# Shaping an antibody interface against a STAS domain

Target, a STAS domain-containing protein from Chloroflexota: MNSDFKISSEQVQASVAVTVFHVSGWLDAQSEGQLLETARLAHDEGARYLLIDMSGLDTLTSAGMRALQKVYQMYTPKDEQVKVAHLKLCNAPPQIYNVLGITGFLQNIKMYESLDDAVESFGGE

Starting antibody Fv: VH: QITLKESGPTLVKPTQTLTLTCTFSGFSSSSSDNIISWIRQPPGKALEWLASILTEELKQNNPSLKSRLTVTKDTSKNQVVLTMTNMDPVDTATYYCARSELVDGEVWGFDVWGQGTLVTVSS VL: DIQMTQSPSSLSTSVGDRVTITCRASQGINNFLAWYQQKPGKAPKLLIYAASSLHSGVASRFSGSGSGTDFTFTISSLQPEDVATYFCQQDRSLPLTFGQGTKLEIK

The site is largely helical, spanning target Ser62 to Gln69 and Gln95 to Gln107, with neighbouring loops. Antibody residues carry H: or L: for the heavy or light chain, target residues have no prefix, and numbering is sequential along each chain. All structures and binding effects here are computed, not measured. Each variant is made from and compared with the parent, the best design so far.

## Heavy and light loops around the helices

Problem: What does H:L58V do in CDR-H2?

Solution: It is predicted to weaken binding. H:Leu58 rests against Met65, Thr103 and Phe105, a mostly nonpolar patch that the shorter valine may fail to reach. The variant yields no reliable pose to check this against.

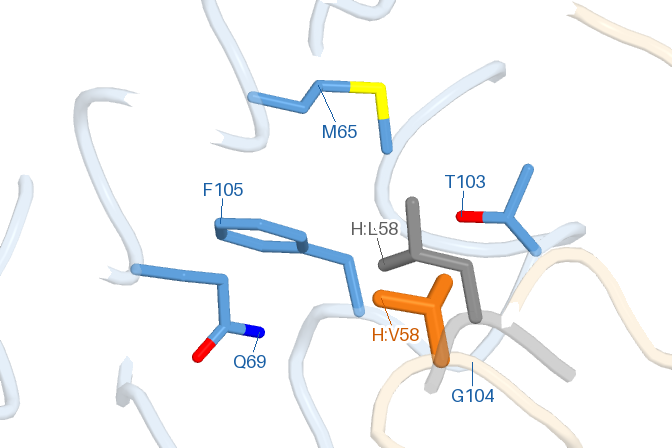
H:L58V near Met65, Thr103 and Phe105, with the old side chain gray, the new one orange and target residues blue. Here and below, any dashes link polar atoms that lie close in one sampled model; a bond that most other predictions lack is treated as absent in the text.

Problem: How does L:R92T fare in CDR-L3?

Solution: Predicted binding weakens. Arginine grazes Pro94, Tyr97 and Asn98, whereas threonine brushes only Asn98. The lost reach may matter, despite new heavy-chain packing against Ser62 and Gln107.

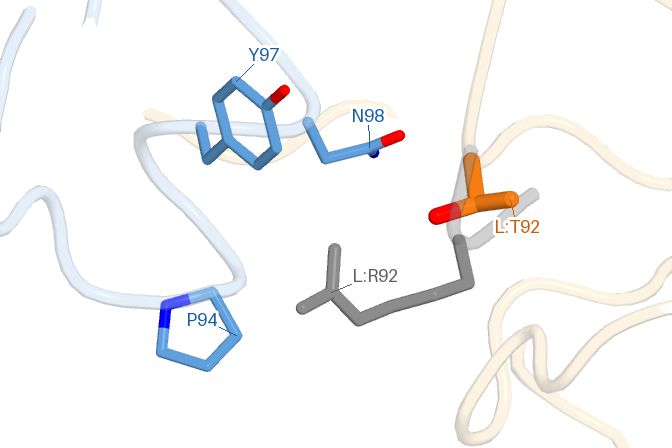
L:R92T beside Pro94, Tyr97 and Asn98.

Problem: What follows from H:V107N in CDR-H3?

Solution: The change is predicted to weaken binding. Valine lightly touches Asn98 and Val99, and the asparagine variant cannot be placed with confidence. A polar amide may be costly to bury beside Val99.

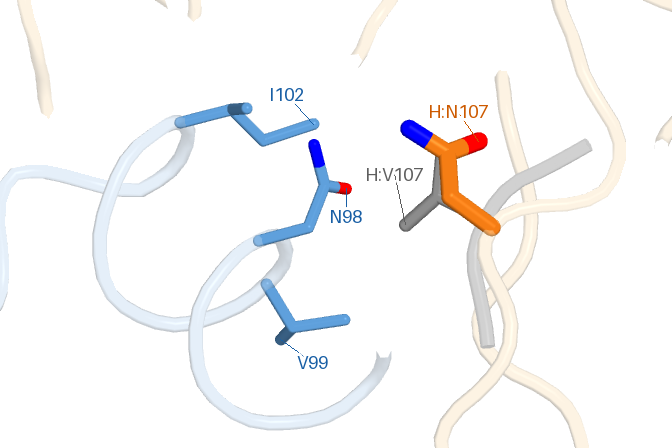
H:V107N with Asn98, Val99 and Ile102.

Problem: What is the effect of H:D33Y in CDR-H1?

Solution: Binding is predicted to weaken greatly. Aspartate sits just within reach of Ser62, and tyrosine leaves the pose uncertain. Its large ring may not fit there.

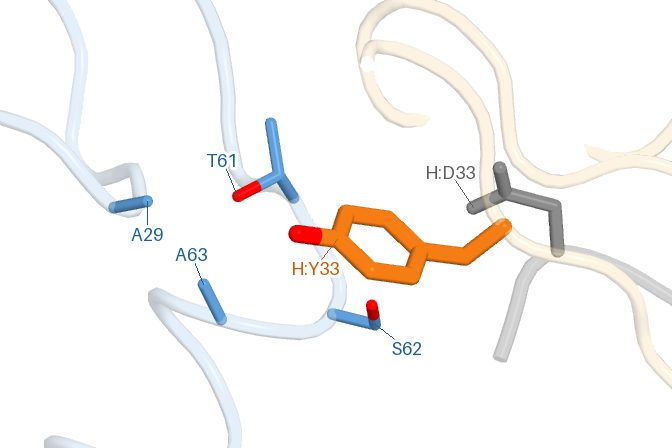
H:D33Y near Thr61, Ser62 and Ala63.

Problem: How does H:E57L in CDR-H2 compare with the parent?

Solution: It is predicted to weaken binding. Glutamate only skims Gln69, while leucine packs against it and adds a backbone hydrogen bond. Other contacts form too, but H:Leu54 loses its packing on Thr103, H:Lys59 its bond to Gln107, and L:Phe32 its packing on Pro94. These losses may outweigh the gains.

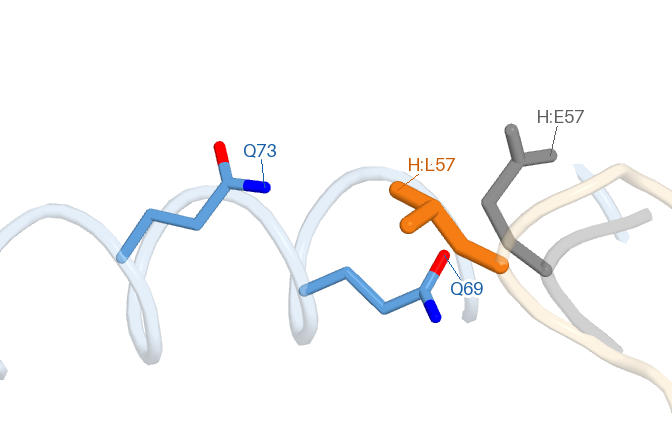
H:E57L beside Gln69 and Gln73.

## The stretch from Gln95 to Gln107

Problem: What does H:I35Y + H:L102M + L:L94D do across CDR-H1, CDR-H3 and CDR-L3?

Solution: Predicted binding weakens sharply. In the parent, H:Ile35 grazes Ile102 and Thr103, H:Leu102 meets Val99, and L:Leu94 covers Gly101 and Ile102. Added bulk or charge could disrupt this largely nonpolar cluster, but no dependable pose emerges and no single change can be blamed.

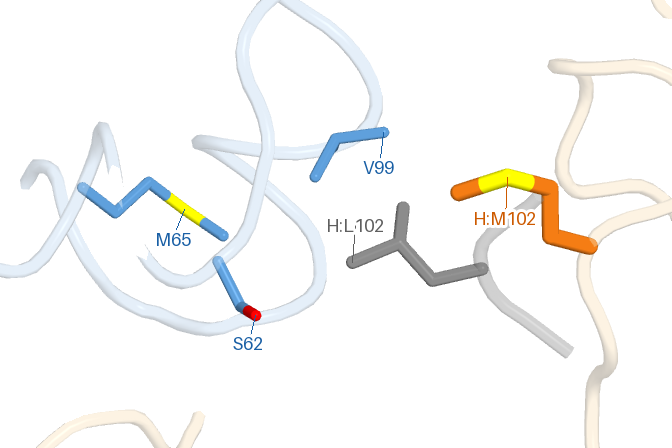
H:L102M, laid onto the parent's pose, near Ser62, Met65 and Val99.

Problem: What happens with H:Q60V in CDR-H2?

Solution: It is predicted to strengthen binding, and this variant replaces the starting design as parent. Glutamine lies against Gly104 and hydrogen-bonds to Gln107; valine packs against both. H:Leu102 also settles against Ser62 and H:Val107 against Ile102, while Thr103 loses H:Leu54 packing and its backbone bond with H:Lys59. The new packing plausibly repays the lost hydrogen bonds.

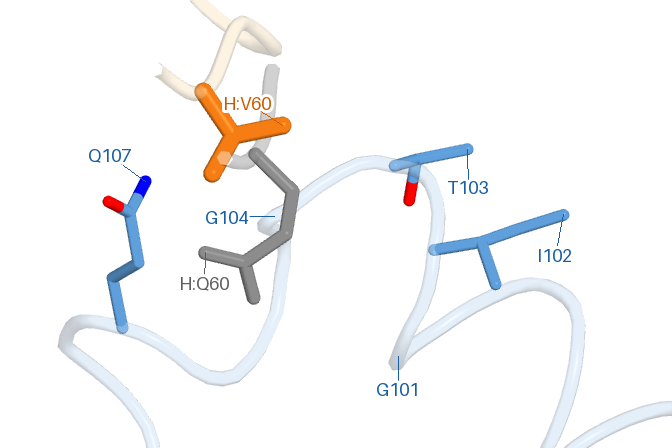
H:Q60V with Thr103, Gly104 and Gln107.

Problem: How does H:G105L + L:D91L + L:L94K fare in the two CDR3 loops?

Solution: The combination is predicted to weaken binding. H:Leu105 packs against Asp58, Gln95 and Ile96, where glycine makes only glancing contacts, and L:Leu91 keeps the backbone bond to Asn98. However, L:Lys94 gives up Gly101 and Ile102 to brush Gln107, and H:Val107 also loses its packing on Ile102. Uncovering that hydrophobic residue may be the cost, though the changes are not separated.

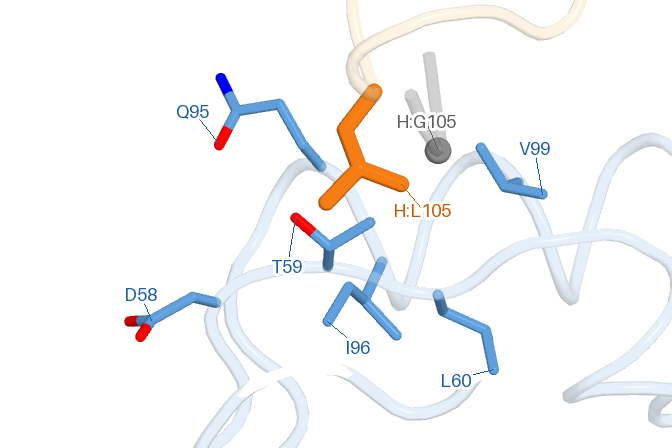
H:G105L among Asp58, Gln95 and Ile96.

## The helix from Ser62 to Gln69

Problem: What does H:E57Q do in CDR-H2?

Solution: Predicted binding is about the same, so the parent stays. In this parent, the glutamate backbone bonds to Gln69. Glutamine merely grazes that residue, while H:Ser32 gains a hydrogen bond to Arg66. Taken with the leucine result, this suggests that polarity matters more here than charge.

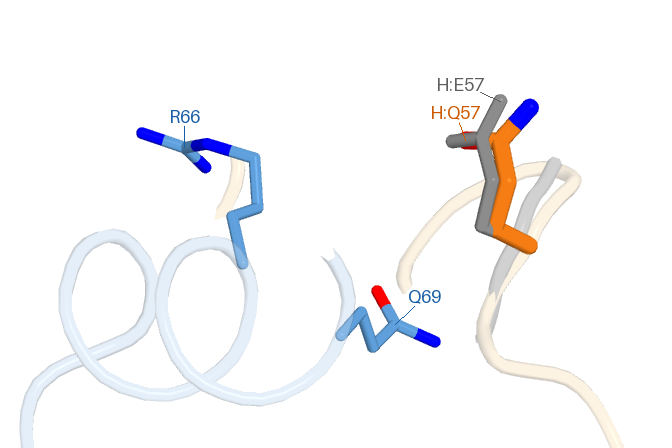
H:E57Q near Arg66 and Gln69.

Problem: What follows from H:L54P in the same loop?

Solution: Binding is predicted to weaken. Leucine lightly touches Ser62, Met65 and Thr103. Proline sits more firmly on Thr103, but H:Leu58 loses its packing on Met65, and H:Lys59 and H:Val60 lose their hold on Gln107. Proline's constrained backbone may reshape the loop.

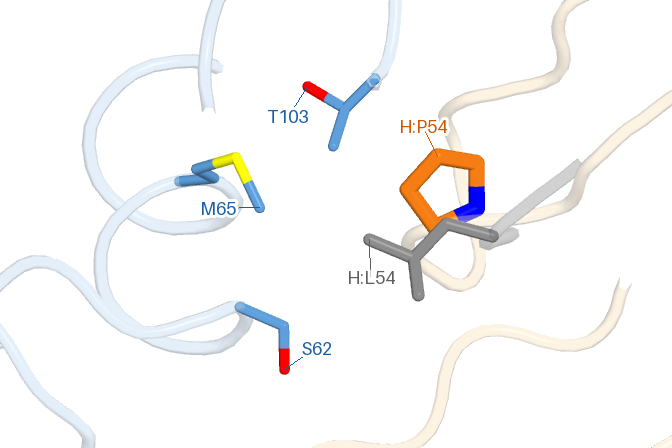
H:L54P with Ser62, Met65 and Thr103.

Problem: How does H:S32D in CDR-H1 compare with the parent?

Solution: The change is predicted to strengthen binding and is carried forward. Serine bonds to Ser62 through both backbone and side chain. Aspartate keeps the backbone bond and forms a salt bridge with Arg66, a charge pairing that probably explains the gain.

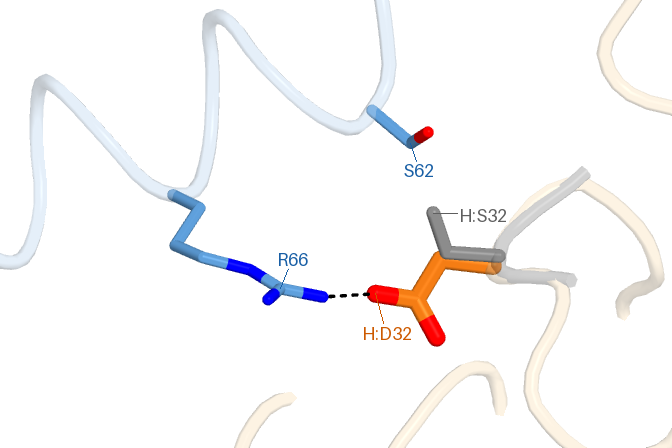
H:S32D beside Ser62 and Arg66.

## The edge at Tyr97 and Asn98

Problem: What is the effect of L:S93Y in CDR-L3?

Solution: Predicted binding is essentially unchanged, and serine stays. Tyrosine reaches Tyr97, whereas serine has no lasting contact. H:Lys59 regains its backbone bond with Thr103, but H:Asp33 loses a bond to Ser62, so the effects may cancel.

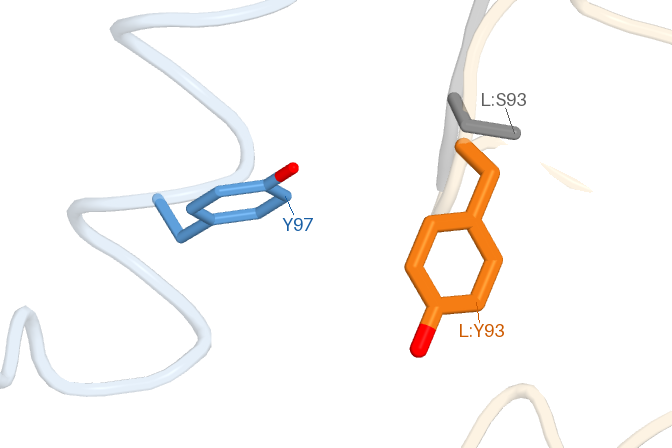
L:S93Y next to Tyr97.

Problem: What does H:E106K + L:N30D + L:R92M do across CDR-H3, CDR-L1 and CDR-L3?

Solution: Together they are predicted to strengthen binding, and all three enter the parent. L:Met92 trades arginine's packing on Tyr97 for a backbone hydrogen bond to Asn98. H:Lys106 gives up glutamate's packing on Gln95 and just brushes Val99, while L:Asp30 loses asparagine's faint touch on Pro94. The new bond may help, but no one change can take the credit.

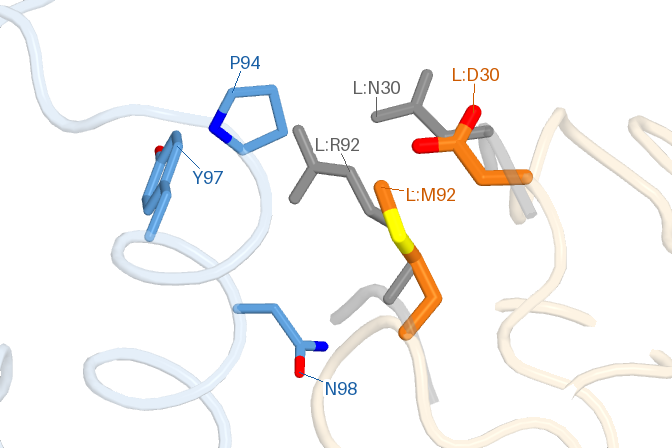
L:R92M and L:N30D with Pro94, Tyr97 and Asn98.

## CDR-H2 and CDR-L3 across the site

Problem: What happens with H:T55S in CDR-H2?

Solution: Modelled binding holds about level, and the parent is kept. Neither residue makes steady contact with the target, so removing a methyl group probably matters little.

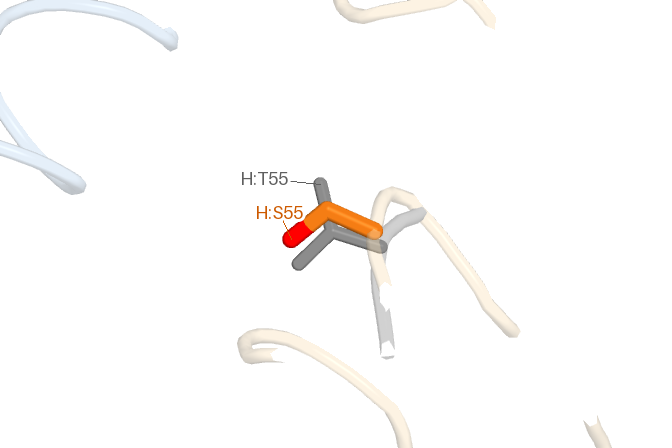
H:T55S, with no target residue close enough to draw.

Problem: How does L:M92W fare in CDR-L3?

Solution: It is predicted to weaken binding and is not kept. Tryptophan leans on Pro94 but loses methionine's backbone bond to Asn98. Alongside the threonine result, this suggests that a long, flexible side chain fits better than a short branched or bulky one.

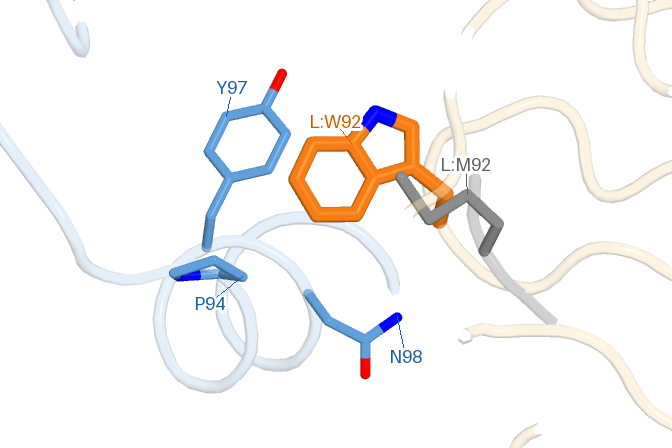
L:M92W near Pro94, Tyr97 and Asn98.

Problem: What follows from H:L58N in CDR-H2?

Solution: Binding is predicted to weaken greatly, so leucine stays. In this parent it nestles against Met65, Gln69 and Phe105, whereas asparagine only skims Gln69 and Thr103 to Phe105. H:Lys59 switches its backbone bond from Gln107 to Thr103, which H:Leu54 now also packs against. Since valine fares poorly too, the patch seems to need both reach and hydrophobicity.

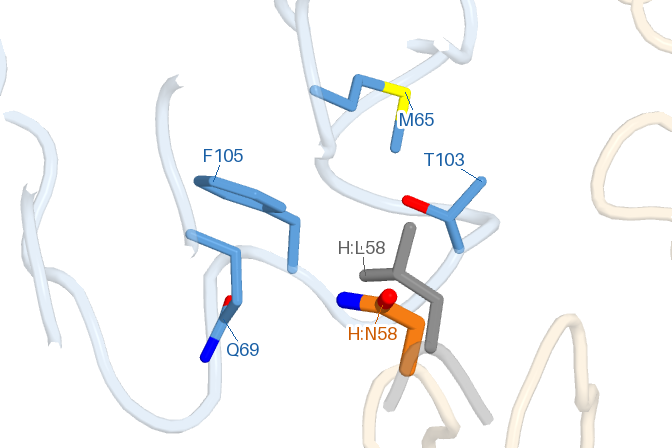
H:L58N with Met65, Gln69, Thr103 and Phe105.

## The whole interface

The best design carries H:S32D + H:Q60V + H:E106K + L:N30D + L:R92M. It is predicted to bind far more strongly than the starting antibody, with moderate confidence in the modelled interface.

Its sequence: VH: QITLKESGPTLVKPTQTLTLTCTFSGFSSSSDDNIISWIRQPPGKALEWLASILTEELKVNNPSLKSRLTVTKDTSKNQVVLTMTNMDPVDTATYYCARSELVDGKVWGFDVWGQGTLVTVSS VL: DIQMTQSPSSLSTSVGDRVTITCRASQGIDNFLAWYQQKPGKAPKLLIYAASSLHSGVASRFSGSGSGTDFTFTISSLQPEDVATYFCQQDMSLPLTFGQGTKLEIK

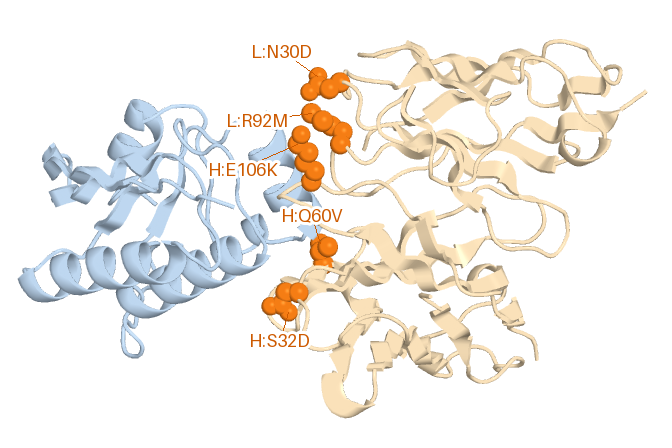
The whole complex, target pale blue and antibody pale orange, with side chains that differ from the start as orange spheres.

The predictions favor a nonpolar centre: H:Leu58 on Met65 and Phe105, a compact H:Val60 on Gly104 and Gln107, H:Leu102 on Val99, and H:Val107 with L:Leu94 over Ile102.

Around it, they favor polar anchors. Acidic H:Asp32 pairs with Arg66, and small H:Asp33 bonds to Ser62. Backbone hydrogen bonds link H:Glu57 to Gln69, H:Lys59 to Gln107, and both L:Asp91 and the flexible L:Met92 to Asn98.

They disfavor shortening H:Leu58, making it or H:Val107 polar, placing large rings at H:Asp33 or L:Met92, and replacing H:Leu54 with proline or H:Glu57 with leucine. Charge at L:Leu94 is also suspect, although it appears only in combinations.